Mutations in a minibinder against a bacterial dUTPase

A lysine on a surface loop marks this site on deoxyuridine 5'-triphosphate nucleotidohydrolase from Syntrophotalea carbinolica, offering a binder both a charged tip and a long hydrocarbon stem. In the starting design, a helical minibinder of 94 residues, the second and third helices meet this lysine. All structures and binding effects described here are computed, and none has been measured.

Target sequence: MKTITIKVKRLHSKAMLPAYMSPHAAGMDLYACPDGEVVVKPGCRTIVPTGIALAIPVGYEGQVRPRSGLALHHGVTLVNTPGTIDADYRGELGIIIINHGDEDFVVSPGDRIAQLVIAPVHRAVLETVEELDETDRNEGGFGHTGF

Starting binder sequence: GFGPEDMSEEFWEMYDEIMEEAVESGEVQAFIEFTEEPIEELKEQLEEFKAEARSKKKPTKVDIMMIRKVQLNIAEAKILLKSLEELREELKKQ

Modelled complex:
């Protein structure tokens, strides 16, 4: 697996750095860094700070994704997933969580609340044409139902 | 300290996935090294948090919570490391 170096800045003394949990993990855990416990009521959302900022190299993006355990056991996910972190973004990473469960969800400082996947990206150069090549799928999106 | 009974359901799900992957890949030693590598950094982070807490007349609730969180992370890594080392030794007997 290829690696790239990403510079990370702690914006808070209590920020914990992202970490992979296995040699083959696609994502690093992201840790919460709120000033105290945050309660997210059923149906509500909130932004949770991470206390870190990243310098992602040009040609890559950061993707903020929900953790499967939180989704499965608590009905907790992210509002804007995958949340894109552009290569020129230097602000604090904030996680917008939403509680689709039926009980209060408590976010404590140091909790693992999301995952960060680093992915290569390409910039498109668009070429305008009058016609497109036909394909077997063609205009048959969403299971070829054509509407 | 923290022991197996203190671990979350989510930790045990991750644990099971990692143990299964180690068996399937045949790369148990690589998993041992990967699991062991961050422990020293976590111990350094723990000492940083403890030092910050001691620099105050009374540590805040967040100071204490962060110390406990890093202690928990270290315990998780040690539990996983021990299981991976046991797996390696069991595989040598075959």
């Amino acid at each position: 697996m290829k690696t790239i170096t990403i510079k990370v800045k702690r914006l808070h003394s209590k920020a914990m750095l992202p970490a992979y949990m296995s040699p083959h993990a696609a994502g690093m855990d992201l840790y919460a860094c709120p000033d105290g416990e945050v309660v997210v009521k059923p149906g509500c959302r909130t932004i949770v700070p991470t206390g870190i900022a990243l310098a992602i190299p040009v040609g890559y993006e950061g993707q903020v994704r929900p953790r499967s355990g939180l989704a499965l056991h608590h009905g907790v996910t992210l509002v804007n997933t995958p949340g894109t972190i552009d290569a020129d973004y230097r602000g604090e990473l904030g996680i917008i969580i939403i509680n689709h469960g039926d009980e209060d969800f408590v976010v404590s400082p140091g909790d693992r609340i999301a995952q960060l996947v680093i992915a290569p990206v390409h910039r498109a150069v668009l070429e305008t044409v009058e016609e497109l090549d036909e394909t077997d799928r063609n205009e048959g999106g969403f299971g070829h139902t054509g509407f | 300290g923290f022991g197996p009974e203190d671990m979350s359901e989510e930790f045990w799900e991750m644990y099971d996935e990692i143990m299964e992957e180690a068996v399937e890949s045949g790369e148990v030693q690589a998993f041992i090294e990967f699991t062991e590598e961050p422990i020293e950094e976590l111990k350094e982070q723990l000492e940083e948090f403890k030092a910050e807490a001691r620099s105050k007349k009374k540590p805040t609730k967040v100071d204490i919570m962060m110390i406990r969180k890093v202690q928990l992370n270290i315990a998780e890594a040690k539990i996983l490391l021990k299981s991976l080392e046991e797996l390696r030794e069991e595989l040598k007997k075959q």

The V62->L design, modelled in complex with the target, is seemingly a stronger binder than the start. On binder helix 3, valine rests against target K14 and P109. The longer leucine keeps both and reaches target D35, which may outweigh losses elsewhere, including the hydrogen bond from binder N73 to target R112. This becomes the best design so far.

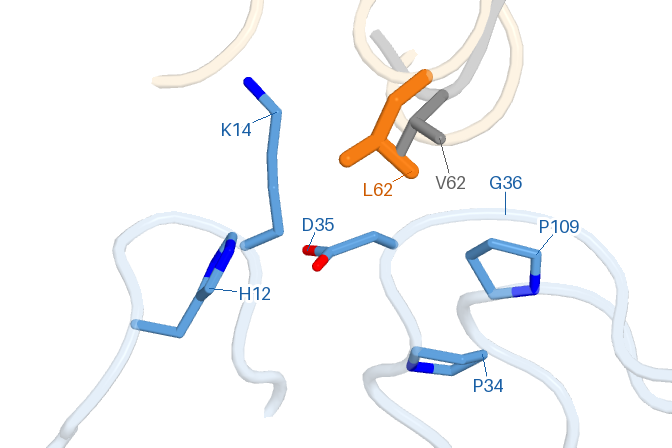
V62->L near target K14, D35 and P109, with the old side chain gray, the new one orange and target residues blue. Dashes in these pictures mark polar contacts in a single prediction; the text follows the consensus of the predictions, so the two can differ.

The D63->E mutation seems to hurt predicted binding badly. The binder's aspartate forms a salt bridge with target K14, whereas glutamate only grazes it, and binder E52 loses its hydrogen bond to target S13. Since the charge is unchanged, side-chain length probably matters here. D63 stays.

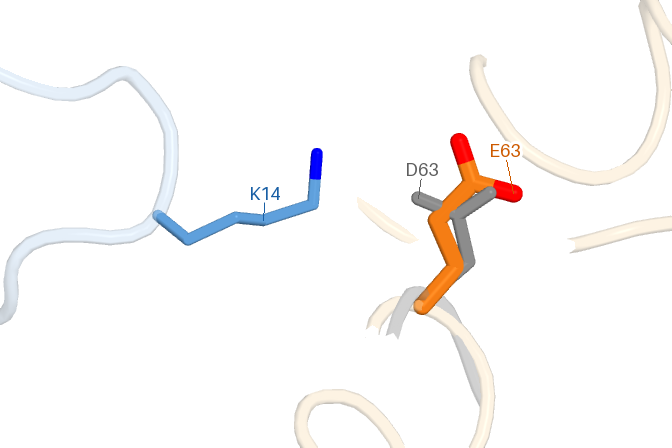
D63->E beside target K14.

The model says E76->W leaves the interface about as strong as before. This helix 3 position trades a salt bridge with target R112 for a faint touch on target M21, while binder M14 gains contact with R112, possibly compensating. The mutation is not kept.

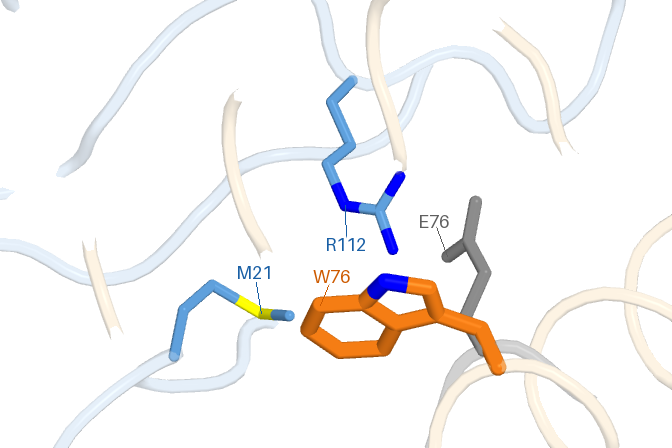
E76->W with target M21 and R112.

For E40->A, predicted affinity is essentially flat. Neither side chain at this helix 2 position makes lasting contact with the target, so there is apparently little to gain or lose. E40 is retained.

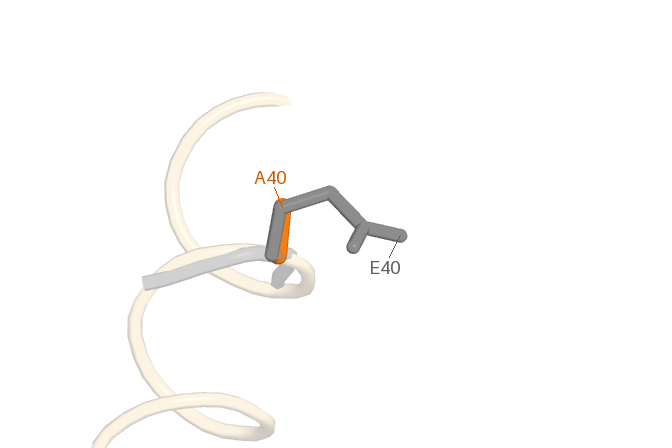
E40->A, with no target residue near enough to draw.

Modelled with the target, the E48->Y design appears to bind more weakly. Glutamate on helix 2 forms a salt bridge with target R10. Tyrosine instead lies against target R10 and S13 and hydrogen-bonds to the S13 backbone. These contacts seem not to repay the lost charge pair, although binder E27 also loses its hydrogen bond to target H24. The mutation is dropped.

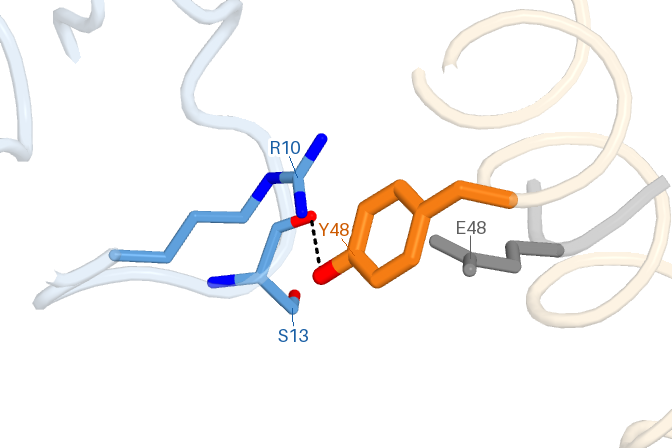
E48->Y with target R10 and S13.

The E13->S mutation seems to do little to predicted binding. On helix 1, serine preserves the hydrogen bond to target H73 but gives up glutamate's packing against it. Binder E9 gains contact with that histidine, perhaps making up the difference. E13 remains.

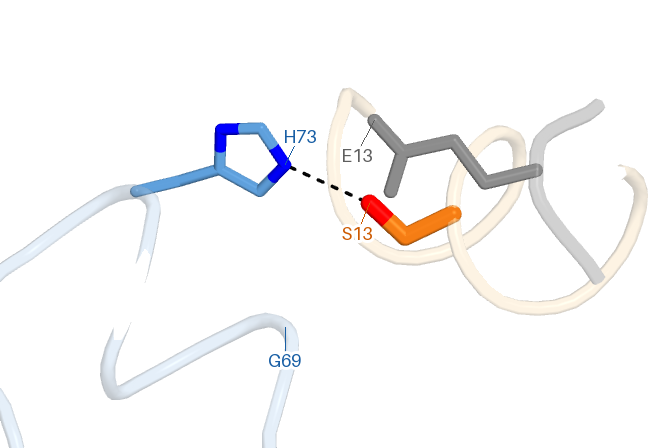
E13->S near target G69 and H73.

According to the model, Q45->D weakens the interface. Glutamine on helix 2 only brushes target R10, A15 and M16, while aspartate forms a salt bridge with R10. The contacts do not explain the decline, though a second acid close to binder E48 could carry a cost. Q45 is kept.

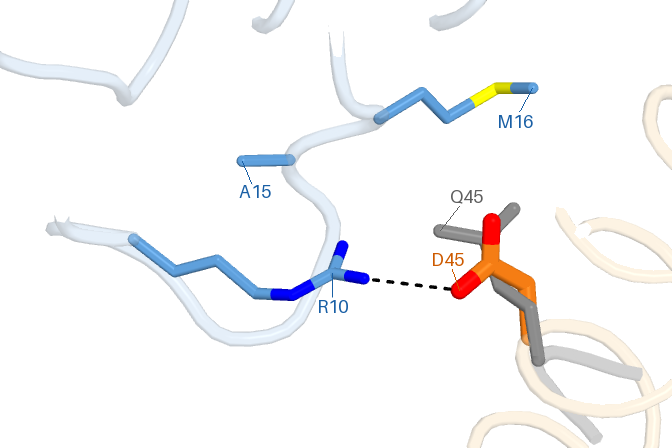
Q45->D with target R10, A15 and M16.

With E52->F, predicted affinity falls sharply. The helix 2 glutamate hydrogen-bonds to target S13 and pairs with the charge of target K14, and phenylalanine can do neither. That loss is a plausible cause, but the mutant cannot be placed reliably on the target, so its contacts are unknown. The best design so far still carries only V62->L.

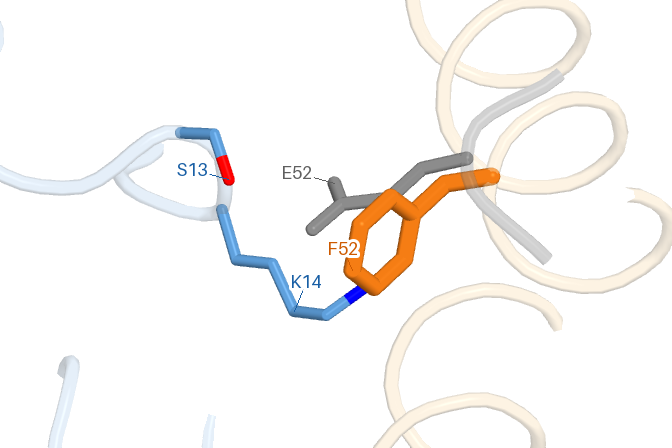
E52->F with target S13 and K14.

The A30->L design is seemingly a stronger binder in the modelled complex. Alanine on helix 2 scarcely reaches target P23, whereas leucine settles against the proline ring. Covering this nonpolar surface probably accounts for the gain, even though binder F31 loses contact with target H24. The mutation is carried forward with V62->L.

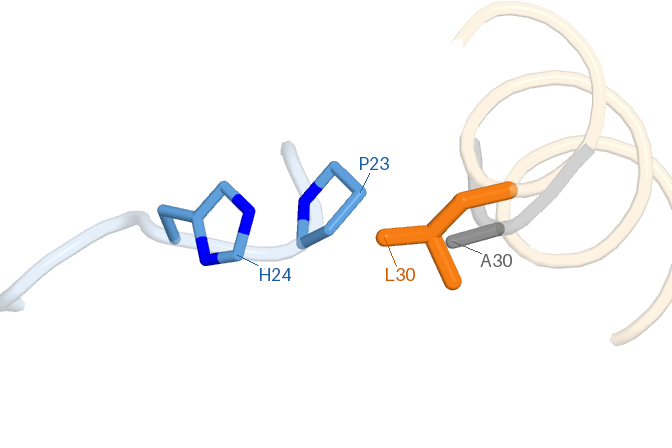
A30->L beside target P23 and H24.

The P38->R mutation seems to help predicted binding. Proline on helix 2 has no stable target contact, while arginine hydrogen-bonds to target Y31. Binder I18, F31 and F49 also gain packing against target S22, H24 and M16, respectively. The benefit may come from the new bond, from relieving a helix of proline, or from both. R38 joins L30 and L62 in the best design so far.

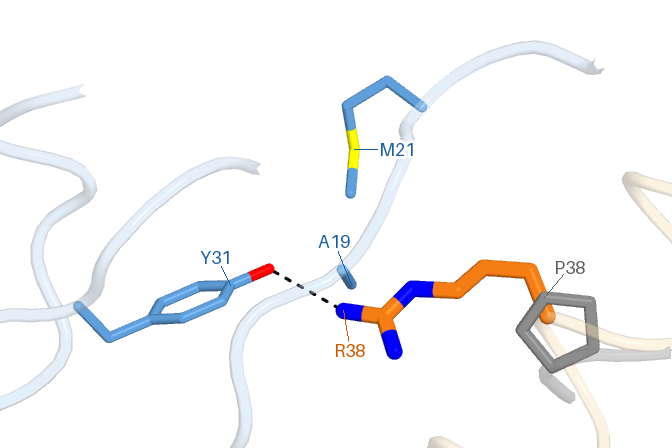
P38->R with target A19, M21 and Y31.

The model says N73->E leaves interface strength roughly unchanged. Asparagine on helix 3 hydrogen-bonds to target R112 in the current complex. Glutamate makes a salt bridge there and also touches and hydrogen-bonds to target Y31. However, binder E76 loses its own bridge to R112, and binder E21 its hydrogen bond to target S22, suggesting an even trade. N73 stays.

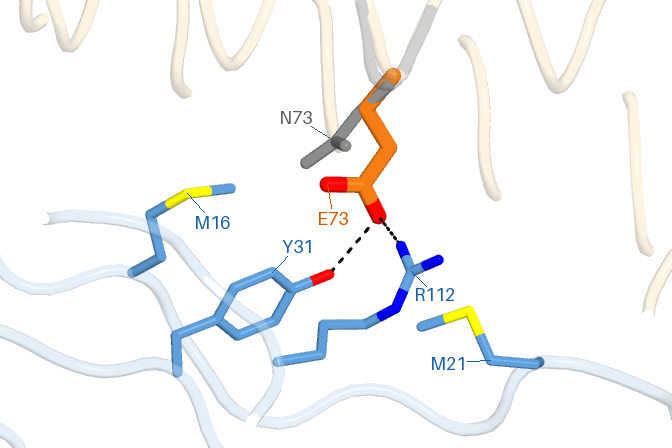
N73->E among target M16, M21, Y31 and R112.

Predicted affinity holds about level for F34->H. Phenylalanine on helix 2 lies along the target loop from Y20 to P23. Histidine loses target M21 but keeps the rest and hydrogen-bonds to the Y20 backbone, so either ring appears to suit this loop. The mutation is not adopted.

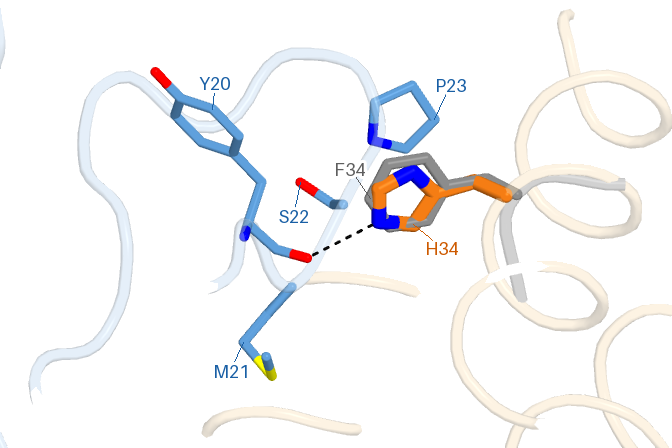
F34->H along target Y20, M21, S22 and P23.

In its modelled complex, the M66->W design looks like a weaker binder. Methionine on helix 3 nestles among target K14, M16, P109 and G110. Tryptophan keeps these and adds target C33, but binder E48 loses its salt bridge to target R10, and binder F49 its contact with target M16. The bulky ring may displace the neighbouring helix. M66 is retained.

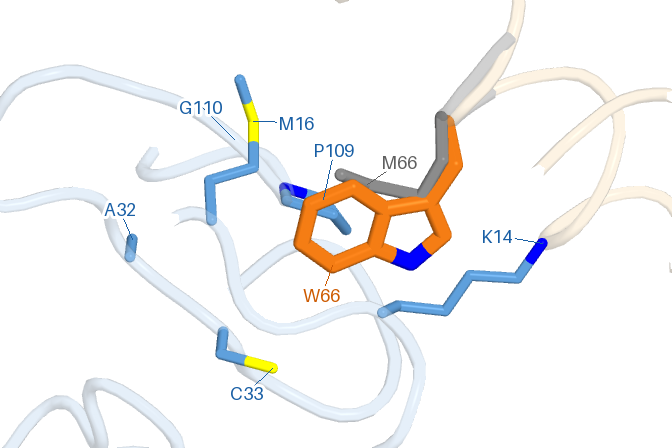
M66->W among target K14, M16, C33, P109 and G110.

The F31->E mutation seems to hurt computed binding. Phenylalanine on helix 2 covers target P23 and H24, while glutamate keeps only P23, and the hydrogen bond from binder E21 to target S22 disappears. A carboxylate is probably a poor substitute for an aromatic face against these rings. F31 stays.

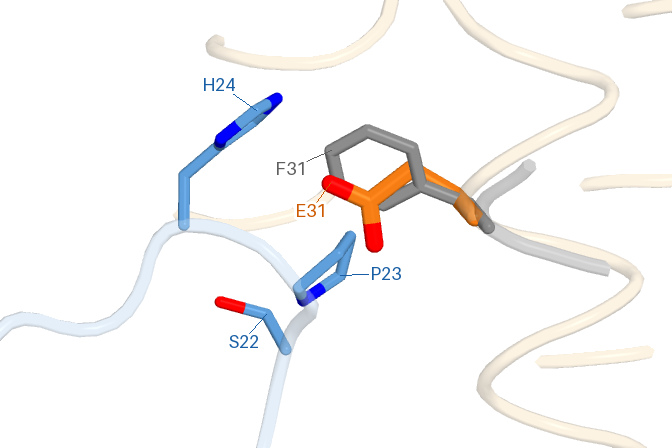
F31->E near target S22, P23 and H24.

The model indicates that E76->Y weakens the interface. Tyrosine gives up the salt bridge to target R112 without finding a lasting partner, and binder N73 loses its hydrogen bond to R112 as well. Tryptophan was tolerated here in an earlier design, so losing the bridge may be costly only when no new contact with R112 offsets it. E76 is kept.

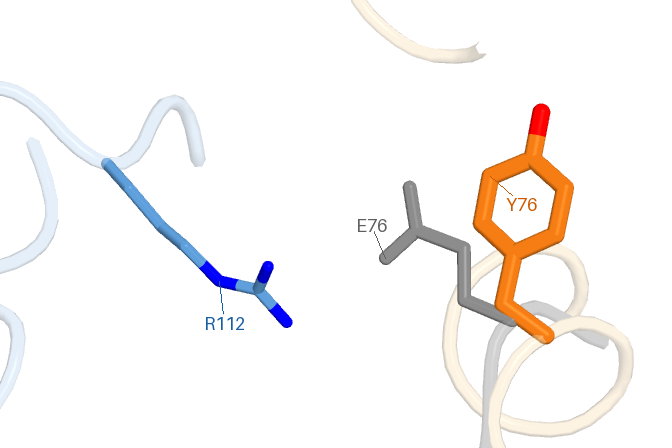
E76->Y with target R112.

For L62->Y, predicted affinity goes down. Tyrosine retains leucine's contacts with target K14, D35 and P109, adds target H12 and hydrogen-bonds to the backbone of target P34. The contacts alone do not account for the result, though the large, rigid ring may fit less comfortably. L62 remains.

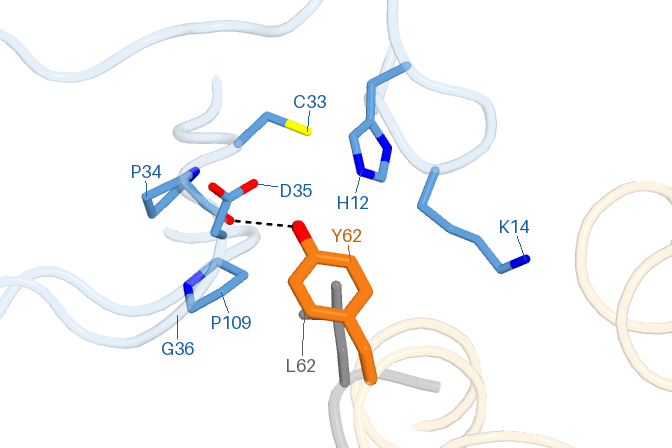
L62->Y among target H12, K14, P34, D35 and P109.

The best design overall is A30->L/P38->R/V62->L. It is predicted to bind far better than the start, and its interface is modelled with confidence.

Final binder sequence: GFGPEDMSEEFWEMYDEIMEEAVESGEVQLFIEFTEERIEELKEQLEEFKAEARSKKKPTKLDIMMIRKVQLNIAEAKILLKSLEELREELKKQ

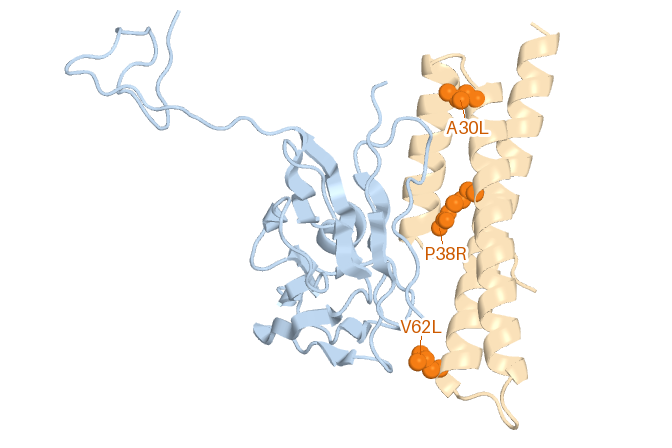
The final complex, with the target pale blue, the binder pale orange and the side chains of A30->L/P38->R/V62->L as orange spheres.

The predictions favor a binder that surrounds target K14 with acids at positions 52 and 63, specifically aspartate at 63, and with nonpolar side chains at 49, 62 and 66. Leucine is preferred to valine or tyrosine at 62, and methionine to tryptophan at 66. Along the target loop from Y20 to H24, they favor leucine at binder position 30, phenylalanine at 31 and a ring, phenylalanine or histidine, at 34. They also favor binder R38 reaching target Y31, binder E48 paired with target R10, and polar partners for target R112 at binder positions 73 and 76.

Binder positions 13 and 40 tolerate the smaller residues tried. The predictions argue against aromatic replacements for the binder's acids at 48 and 52, tyrosine at 76, and new acids at 31 or 45. Added contacts do not by themselves improve modelled binding, and side-chain size and the preservation of neighbouring interactions appear to matter as well.